Substitutions in a minibinder against UPF0102 protein B6I18_06520

The target is UPF0102 protein B6I18_06520, from Bacteroidota.

Target sequence: MSKASELGKLGEDIASEFLIKKGFKVIERNWRTGRYEIDIIALDNDTLVFVEVKTRSTDYFIEPELALTKKQQRFIIKAANAYINTHSYDTEARFDIISIVMHPQGKEIKHIDEAFYPYME

Starting binder sequence: MSRREEYLRLARELLDDPELSAFLTEEEREFVESFIKETGDKPNEKLFRGFVRRLKERVEARAAAA

Predicted structure:
């Protein structure tokens, strides 16, 4: 397993634990349909939350990156739409980002609620 | 009235009412405009409905605070 794959897996574990401590119920991890994927799907009370996890490893503290490109957003939106179409949810949805920076002195976690809107072209 | 029609009405209000539209960010305006646009495949209504409702609440709060 590559170092990049190991870092991504660690980041998702950290993000999942973080969400559980906030009171979310984690439903899916690494959910895939065809070429679409979602890192974490969770419930925040009755809201279905599609979570993108960004993880970096650095030698020093940096602020976690919070932005996604429009292409990345559209990919996640399509994955979320596929999930909703194949599951019987009658609830609201939102997109969150959890960004993690790992460094020798610790880690920094930022959680952005409703980080972007579901654009469709 | 269907849920889709209700959310379309809310979205149009956000754009057409000057008391609300003045408080949209560029990203929020793009979202609302894309939702109203009737082209191609539309995503599942369940994906959009909460976003429109929450956005309207946020915009109303901004307007009240101004």
């Amino acid at each position: 397993m590559s170092k990049a794959s190991e870092l991504g897996k660690l980041g998702e574990d950290i993000a999942s634990e973080f969400l559980i401590k906030k009171g979310f119920k984690v439903i899916e991890r690494n959910w895939r349909t065809g070429r679409y994927e979602i890192d974490i799907i969770a419930l925040d009370n009755d809201t279905l939350v599609f979570v993108e996890v960004k993880t970096r490893s650095t030698d020093y503290f940096i602020e976690p990156e919070l932005a996604l490109t429009k292409k990345q957003q559209r990919f996640i939106i399509k994955a979320a739409n596929a999930y909703i179409n194949t599951h019987s949810y009658d609830t609201e949805a939102r997109f969150d980002i959890i960004s993690i920076v790992m460094h020798p002195q610790g880690k920094e976690i930022k959680h952005i609620d409703e980080a972007f809107y579901p654009y469709m072209e | 009235m269907s849920r889709r029609e209700e959310y379309l009405r809310l979205a149009r209000e956000l754009l057409d009412d000057p008391e609300l539209s003045a408080f949209l960010t560029e990203e929020e305006r793009e979202f609302v405009e894309s939702f109203i646009k009737e082209t191609g495949d539309k995503p599942n209504e369940k994906l959009f409905r909460g976003f429109v409702r929450r956005l309207k609440e946020r915009v109303e709060a901004r307007a009240a605070a101004a």

All structures and binding outcomes described here are computed, and none has been measured.

1. What does L47V, in the binder's helix 4, do? It is predicted to be harmless, with no real gain. Valine keeps leucine's contacts with target N81, I84 and F95 but no longer reaches P118, suggesting some tolerance for a smaller hydrophobic residue. The starting sequence remains the working design.

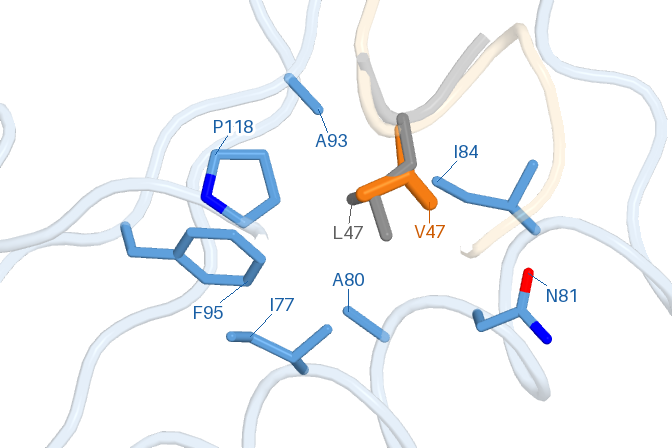
L47V beside target N81, I84, F95 and P118, with the old side chain gray, the new one orange and target residues blue. These views use one predicted model apiece and draw its polar contacts as dashes; the text follows the consensus of the predictions, so the two can differ.

2. How does the binder fare with R3K in helix 1 and P43L in helix 4? The modelled interface improves. Position 3 loses its salt bridge to target D90, while L43 adds target I77 and N81 to proline's contact with M120. Leucine's broader packing is a plausible cause, though neither substitution is tested alone. Both enter the working design.

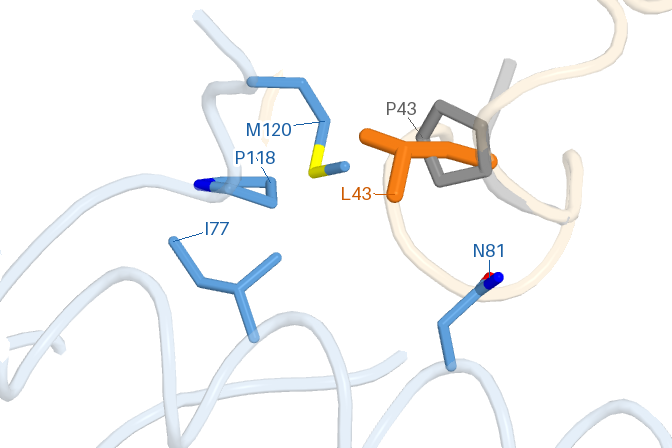
P43L with target I77, N81 and M120.

3. What happens with L47I in helix 4? The modelled interface holds steady. Isoleucine keeps leucine's partners and adds target I77 and A80, so touching more residues need not make a better design. Leucine stays.

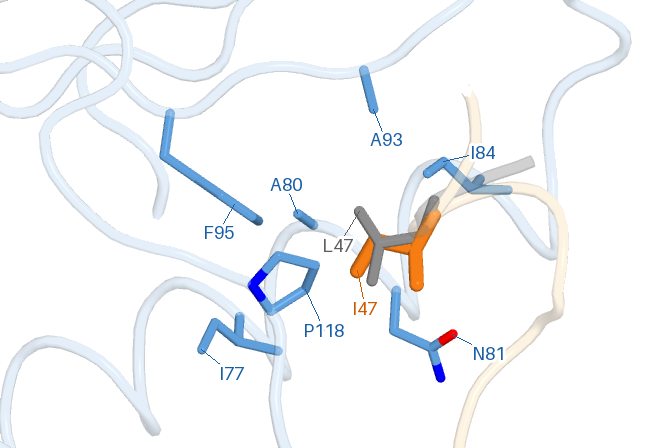
L47I among target I77, A80, I84 and F95.

4. What follows from N44F and R54E, both in helix 4? The pair is predicted to be neutral and is not kept. In a shifted pose, F44 trades hydrogen bonds to target N81 and N85 for packing against P118. E54 loses arginine's salt bridges to target E92 and E114 and brings a like charge near the latter. New packing may offset those losses.

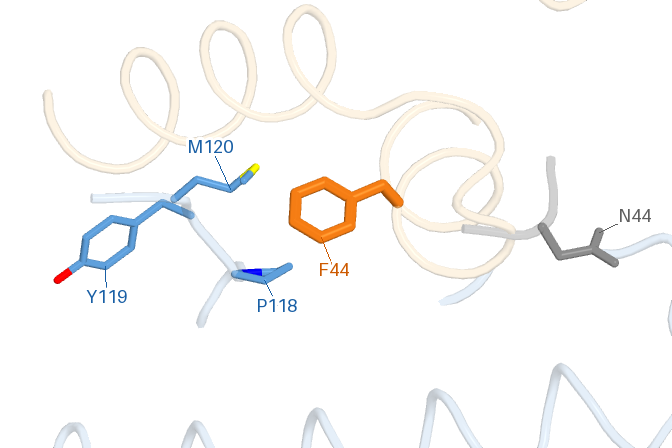
N44F near target P118, Y119 and M120, with the old binder laid onto the new pose.

5. How do K46H and F51D, also in helix 4, compare with the working design? The modelled interface deteriorates sharply, and both are dropped. F51 lies against target A93, R94, F95, E114, Y117 and P118. Aspartate keeps only the Y117 and P118 packing and puts negative charge beside E114. This probably outweighs H46's new hydrogen bonds to the target backbone at T91 and A93, although the effects are not separated.

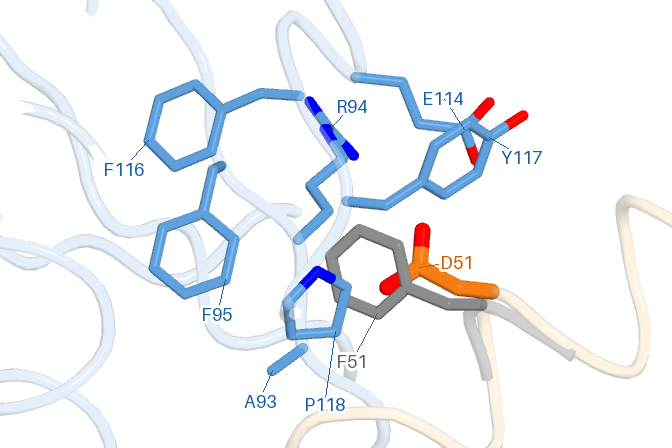
F51D facing target F95, E114, Y117 and P118.

6. What about F31Y in helix 3 with K46M in helix 4? This candidate is predicted to be harmful and is set aside. The ring at 31 stays on target Y117 but exchanges P118 for Y119. Methionine loses lysine's hydrogen bond to target Y89 while packing more widely, and binder E27 and E28 stop resting against target Y117. Either substitution could be responsible.

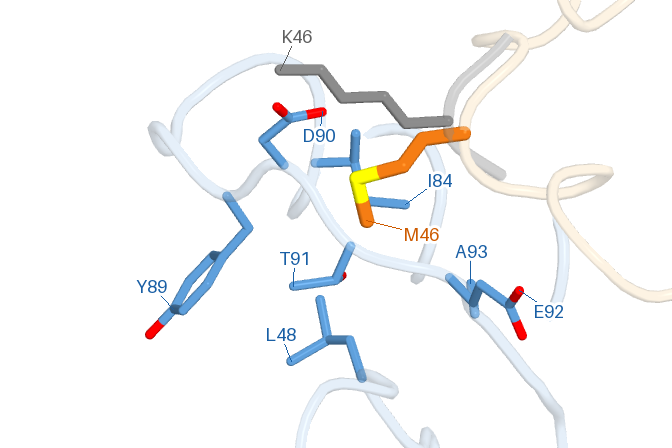
K46M with target L48, I84, Y89 and T91.

7. What comes of E28Y in helix 3 and R54A in helix 4? They are predicted to be very harmful, and neither is kept. In the working design, E28 touches target Y117, and R54 forms salt bridges with target E92 and E114. Alanine cannot form such bridges, but candidate 4 loses them without a net penalty. The binder cannot be placed reliably here, so the cause remains open.

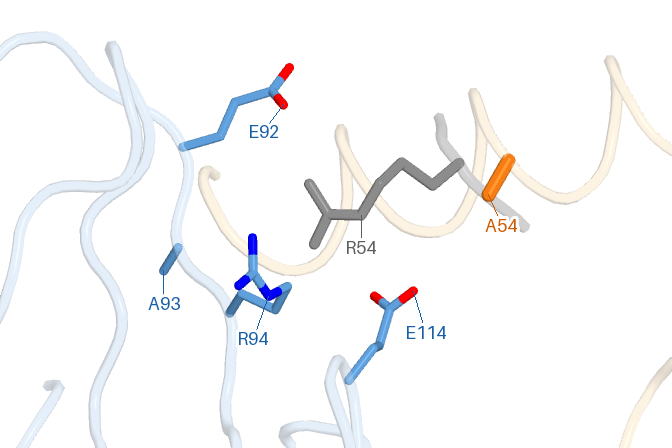
R54A near target E92 and E114, with the candidate laid onto the earlier design's pose.

8. How does E28R in helix 3 combine with K46M in helix 4? The modelled interface improves, and both join the working design. The pose shifts, with R28 still against target Y117 and now hydrogen bonding to the backbone of E114. M46 lies along target strand residues T91, E92 and A93, making a backbone hydrogen bond with A93. Comparison with candidate 6 suggests that K46M's partner matters.

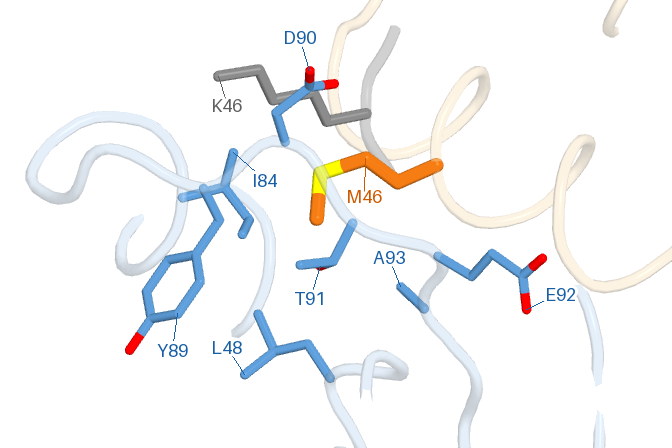
K46M with target I84, T91, E92 and A93.

9. What is the effect of E27P alone, in helix 3? It is predicted to be harmful, so glutamate stays. Position 27 loses its hydrogen bond to the backbone of target Y117 and now only grazes that residue. Binder R28 also switches its hydrogen bond from target E114 to Y117, suggesting that the substitution disturbs its neighbour.

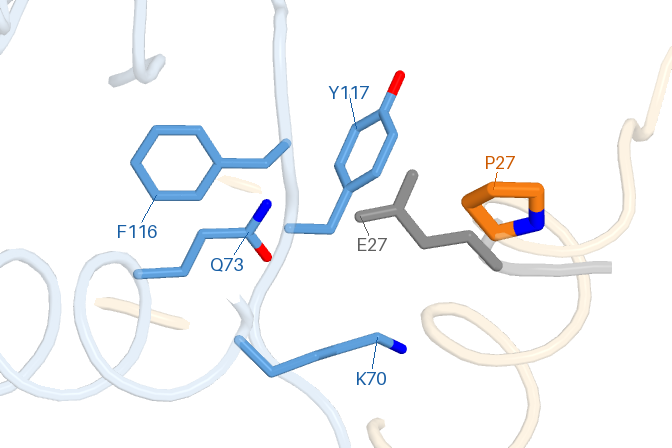
E27P near target K70, F116 and Y117.

10. Where do E27V in helix 3 and G50T in helix 4 lead? The modelled interface deteriorates, and the working design stands. Threonine reaches target E92, R94 and the backbone of A93, where glycine makes little contact. However, V27 scarcely meets target Y117, and binder R28 again loses its hydrogen bond to target E114. The helix 3 losses may outweigh the gains.

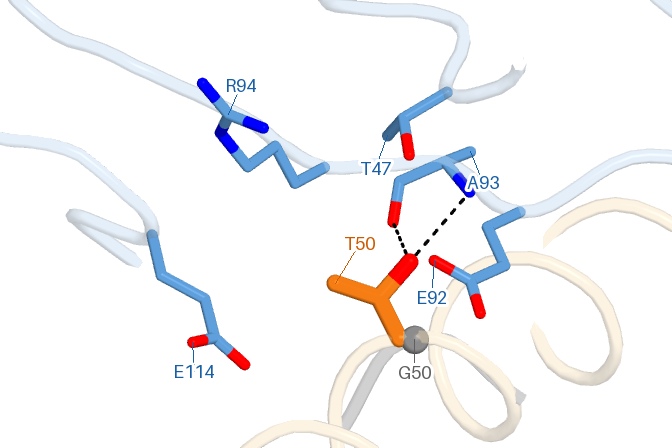
G50T beside target E92, A93 and R94.

11. How do E27I in helix 3 and F51W in helix 4 fare? Together they are predicted to be severely harmful and are discarded. I27 touches target M120 in place of bonding to Y117, and R28's hydrogen bond to target E114 disappears. Tryptophan, like phenylalanine in this pose, contacts target Y117. These changes do not explain the size of the drop.

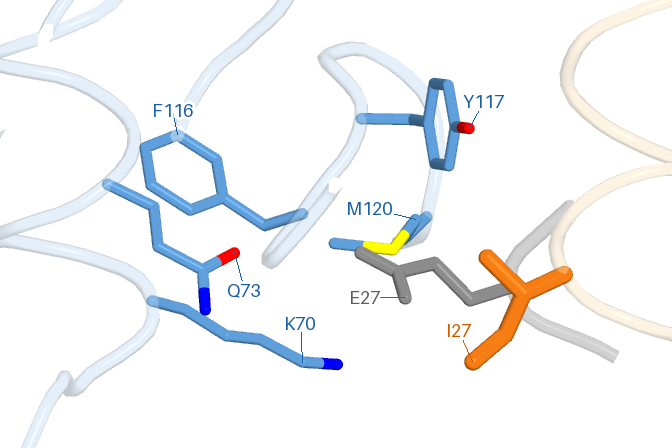
E27I with target F116, Y117 and M120.

12. What does the charge reversal E30R do in helix 3? It is predicted to be helpful and enters the working design. Glutamate only brushes target Y119, whereas arginine lies against it and forms a salt bridge with target E121. A long, positive side chain seems to suit this aromatic and acidic end of the target. Binder E27 also gains contact with target Y119 while losing its hydrogen bond to Y117.

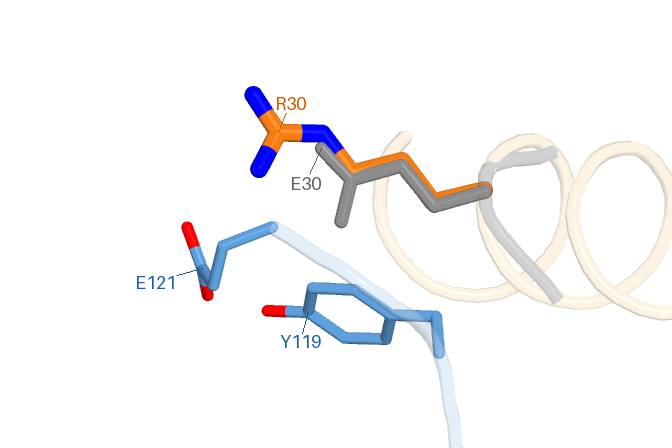
E30R with target Y119 and E121.

13. What happens with R9Q in helix 1 and D41N in a loop? The modelled interface is essentially unchanged, and neither is adopted. Before and after, position 9 has no lasting target contact and position 41 only skims target N81, which probably explains the indifference.

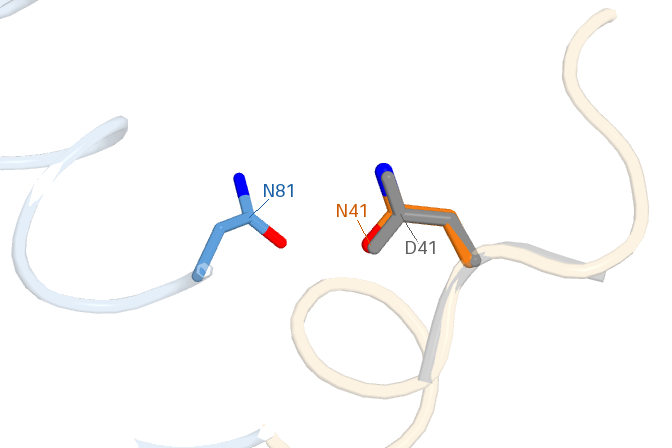
D41N beside target N81.

14. How does the working design respond to E27P in helix 3 plus L47V in helix 4? Its modelled interface deteriorates, so both are left out. Proline touches target Y117 but gives up glutamate's salt bridge to K70 and its packing with F116 and Y119. Valine retains target A93 and P118 but loses R94 and F95. Both losses may contribute.

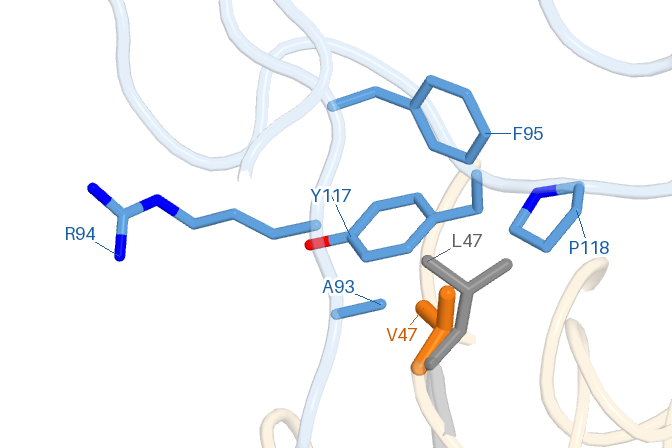
L47V near target A93, R94, F95 and P118.

15. What if L47V comes with K37E, in helix 3? The combination is predicted to be harmful and is not kept. Neither residue at 37 holds a target contact, while valine again falls short of target R94 and F95. Binder R28 and R58 also lose bonds to target E114. Leucine's reach may matter more in this pose than in candidate 1, though an effect of the charge reversal cannot be excluded.

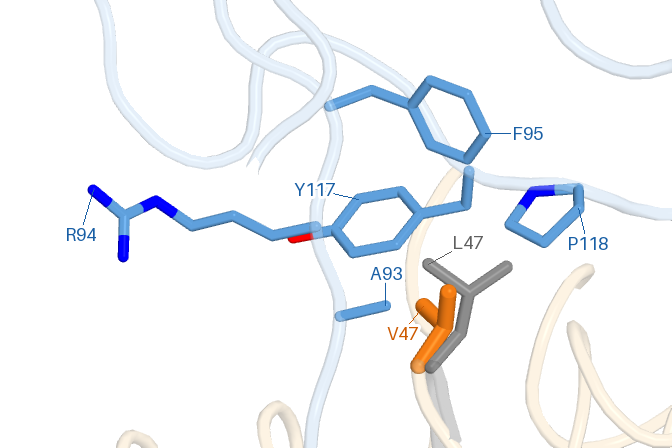
L47V with target R94, F95, Y117 and P118.

16. What results from R28Y and F31N, both in helix 3? The modelled interface deteriorates greatly, and neither is retained. Tyrosine stays against target Y117 but loses arginine's salt bridge and hydrogen bond to E114. Asparagine replaces a ring lying on target Y117 and P118 with a small polar group touching Y117 and M120. Lost charge pairing and lost aromatic packing are both plausible causes.

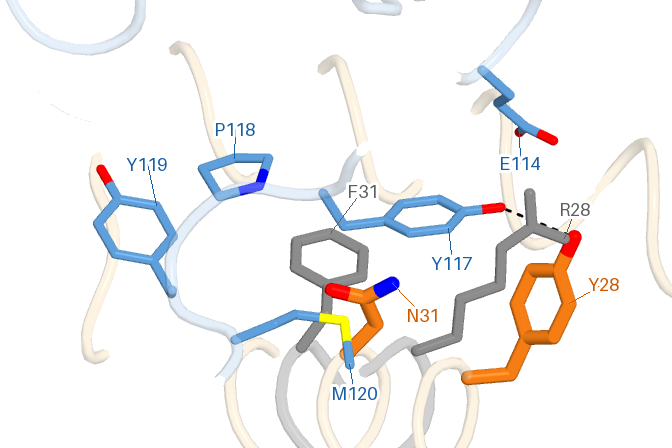
F31N and R28Y with target E114, Y117, P118 and M120.

The best design is candidate 12, which carries R3K, P43L, E28R, E30R and K46M. Its interface is confidently modelled and predicted to be far better than the starting one.

Final binder sequence: MSKREEYLRLARELLDDPELSAFLTEERRRFVESFIKETGDKLNEMLFRGFVRRLKERVEARAAAA

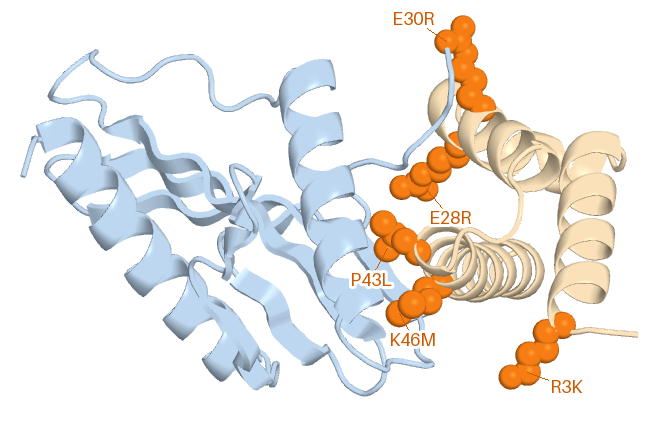
The final complex, with the target pale blue, the binder pale orange and side chains that differ from the start as orange spheres.

The predictions favor a hydrophobic centre supplied by binder helices 3 and 4. L43 meets the target helix at A80 and N81, M46 and L47 cover the target stretch from T91 to F95, and F31 and F51 rest against target Y117. Around this centre they favor complementary charges: arginines at 28, 54 and 58 for target E114, at 30 for E121, at 49 for D90 and at 53 for E92, with glutamate at 27 for target K70. Among the retained substitutions, only E30R is tested alone, and positions 49, 53 and 58 are never varied.

The predictions disfavor proline at 27. On the less direct evidence of paired substitutions, they also argue against valine or isoleucine there, replacing either F31 or F51, putting tyrosine at 28, and shortening L47 in the final pose.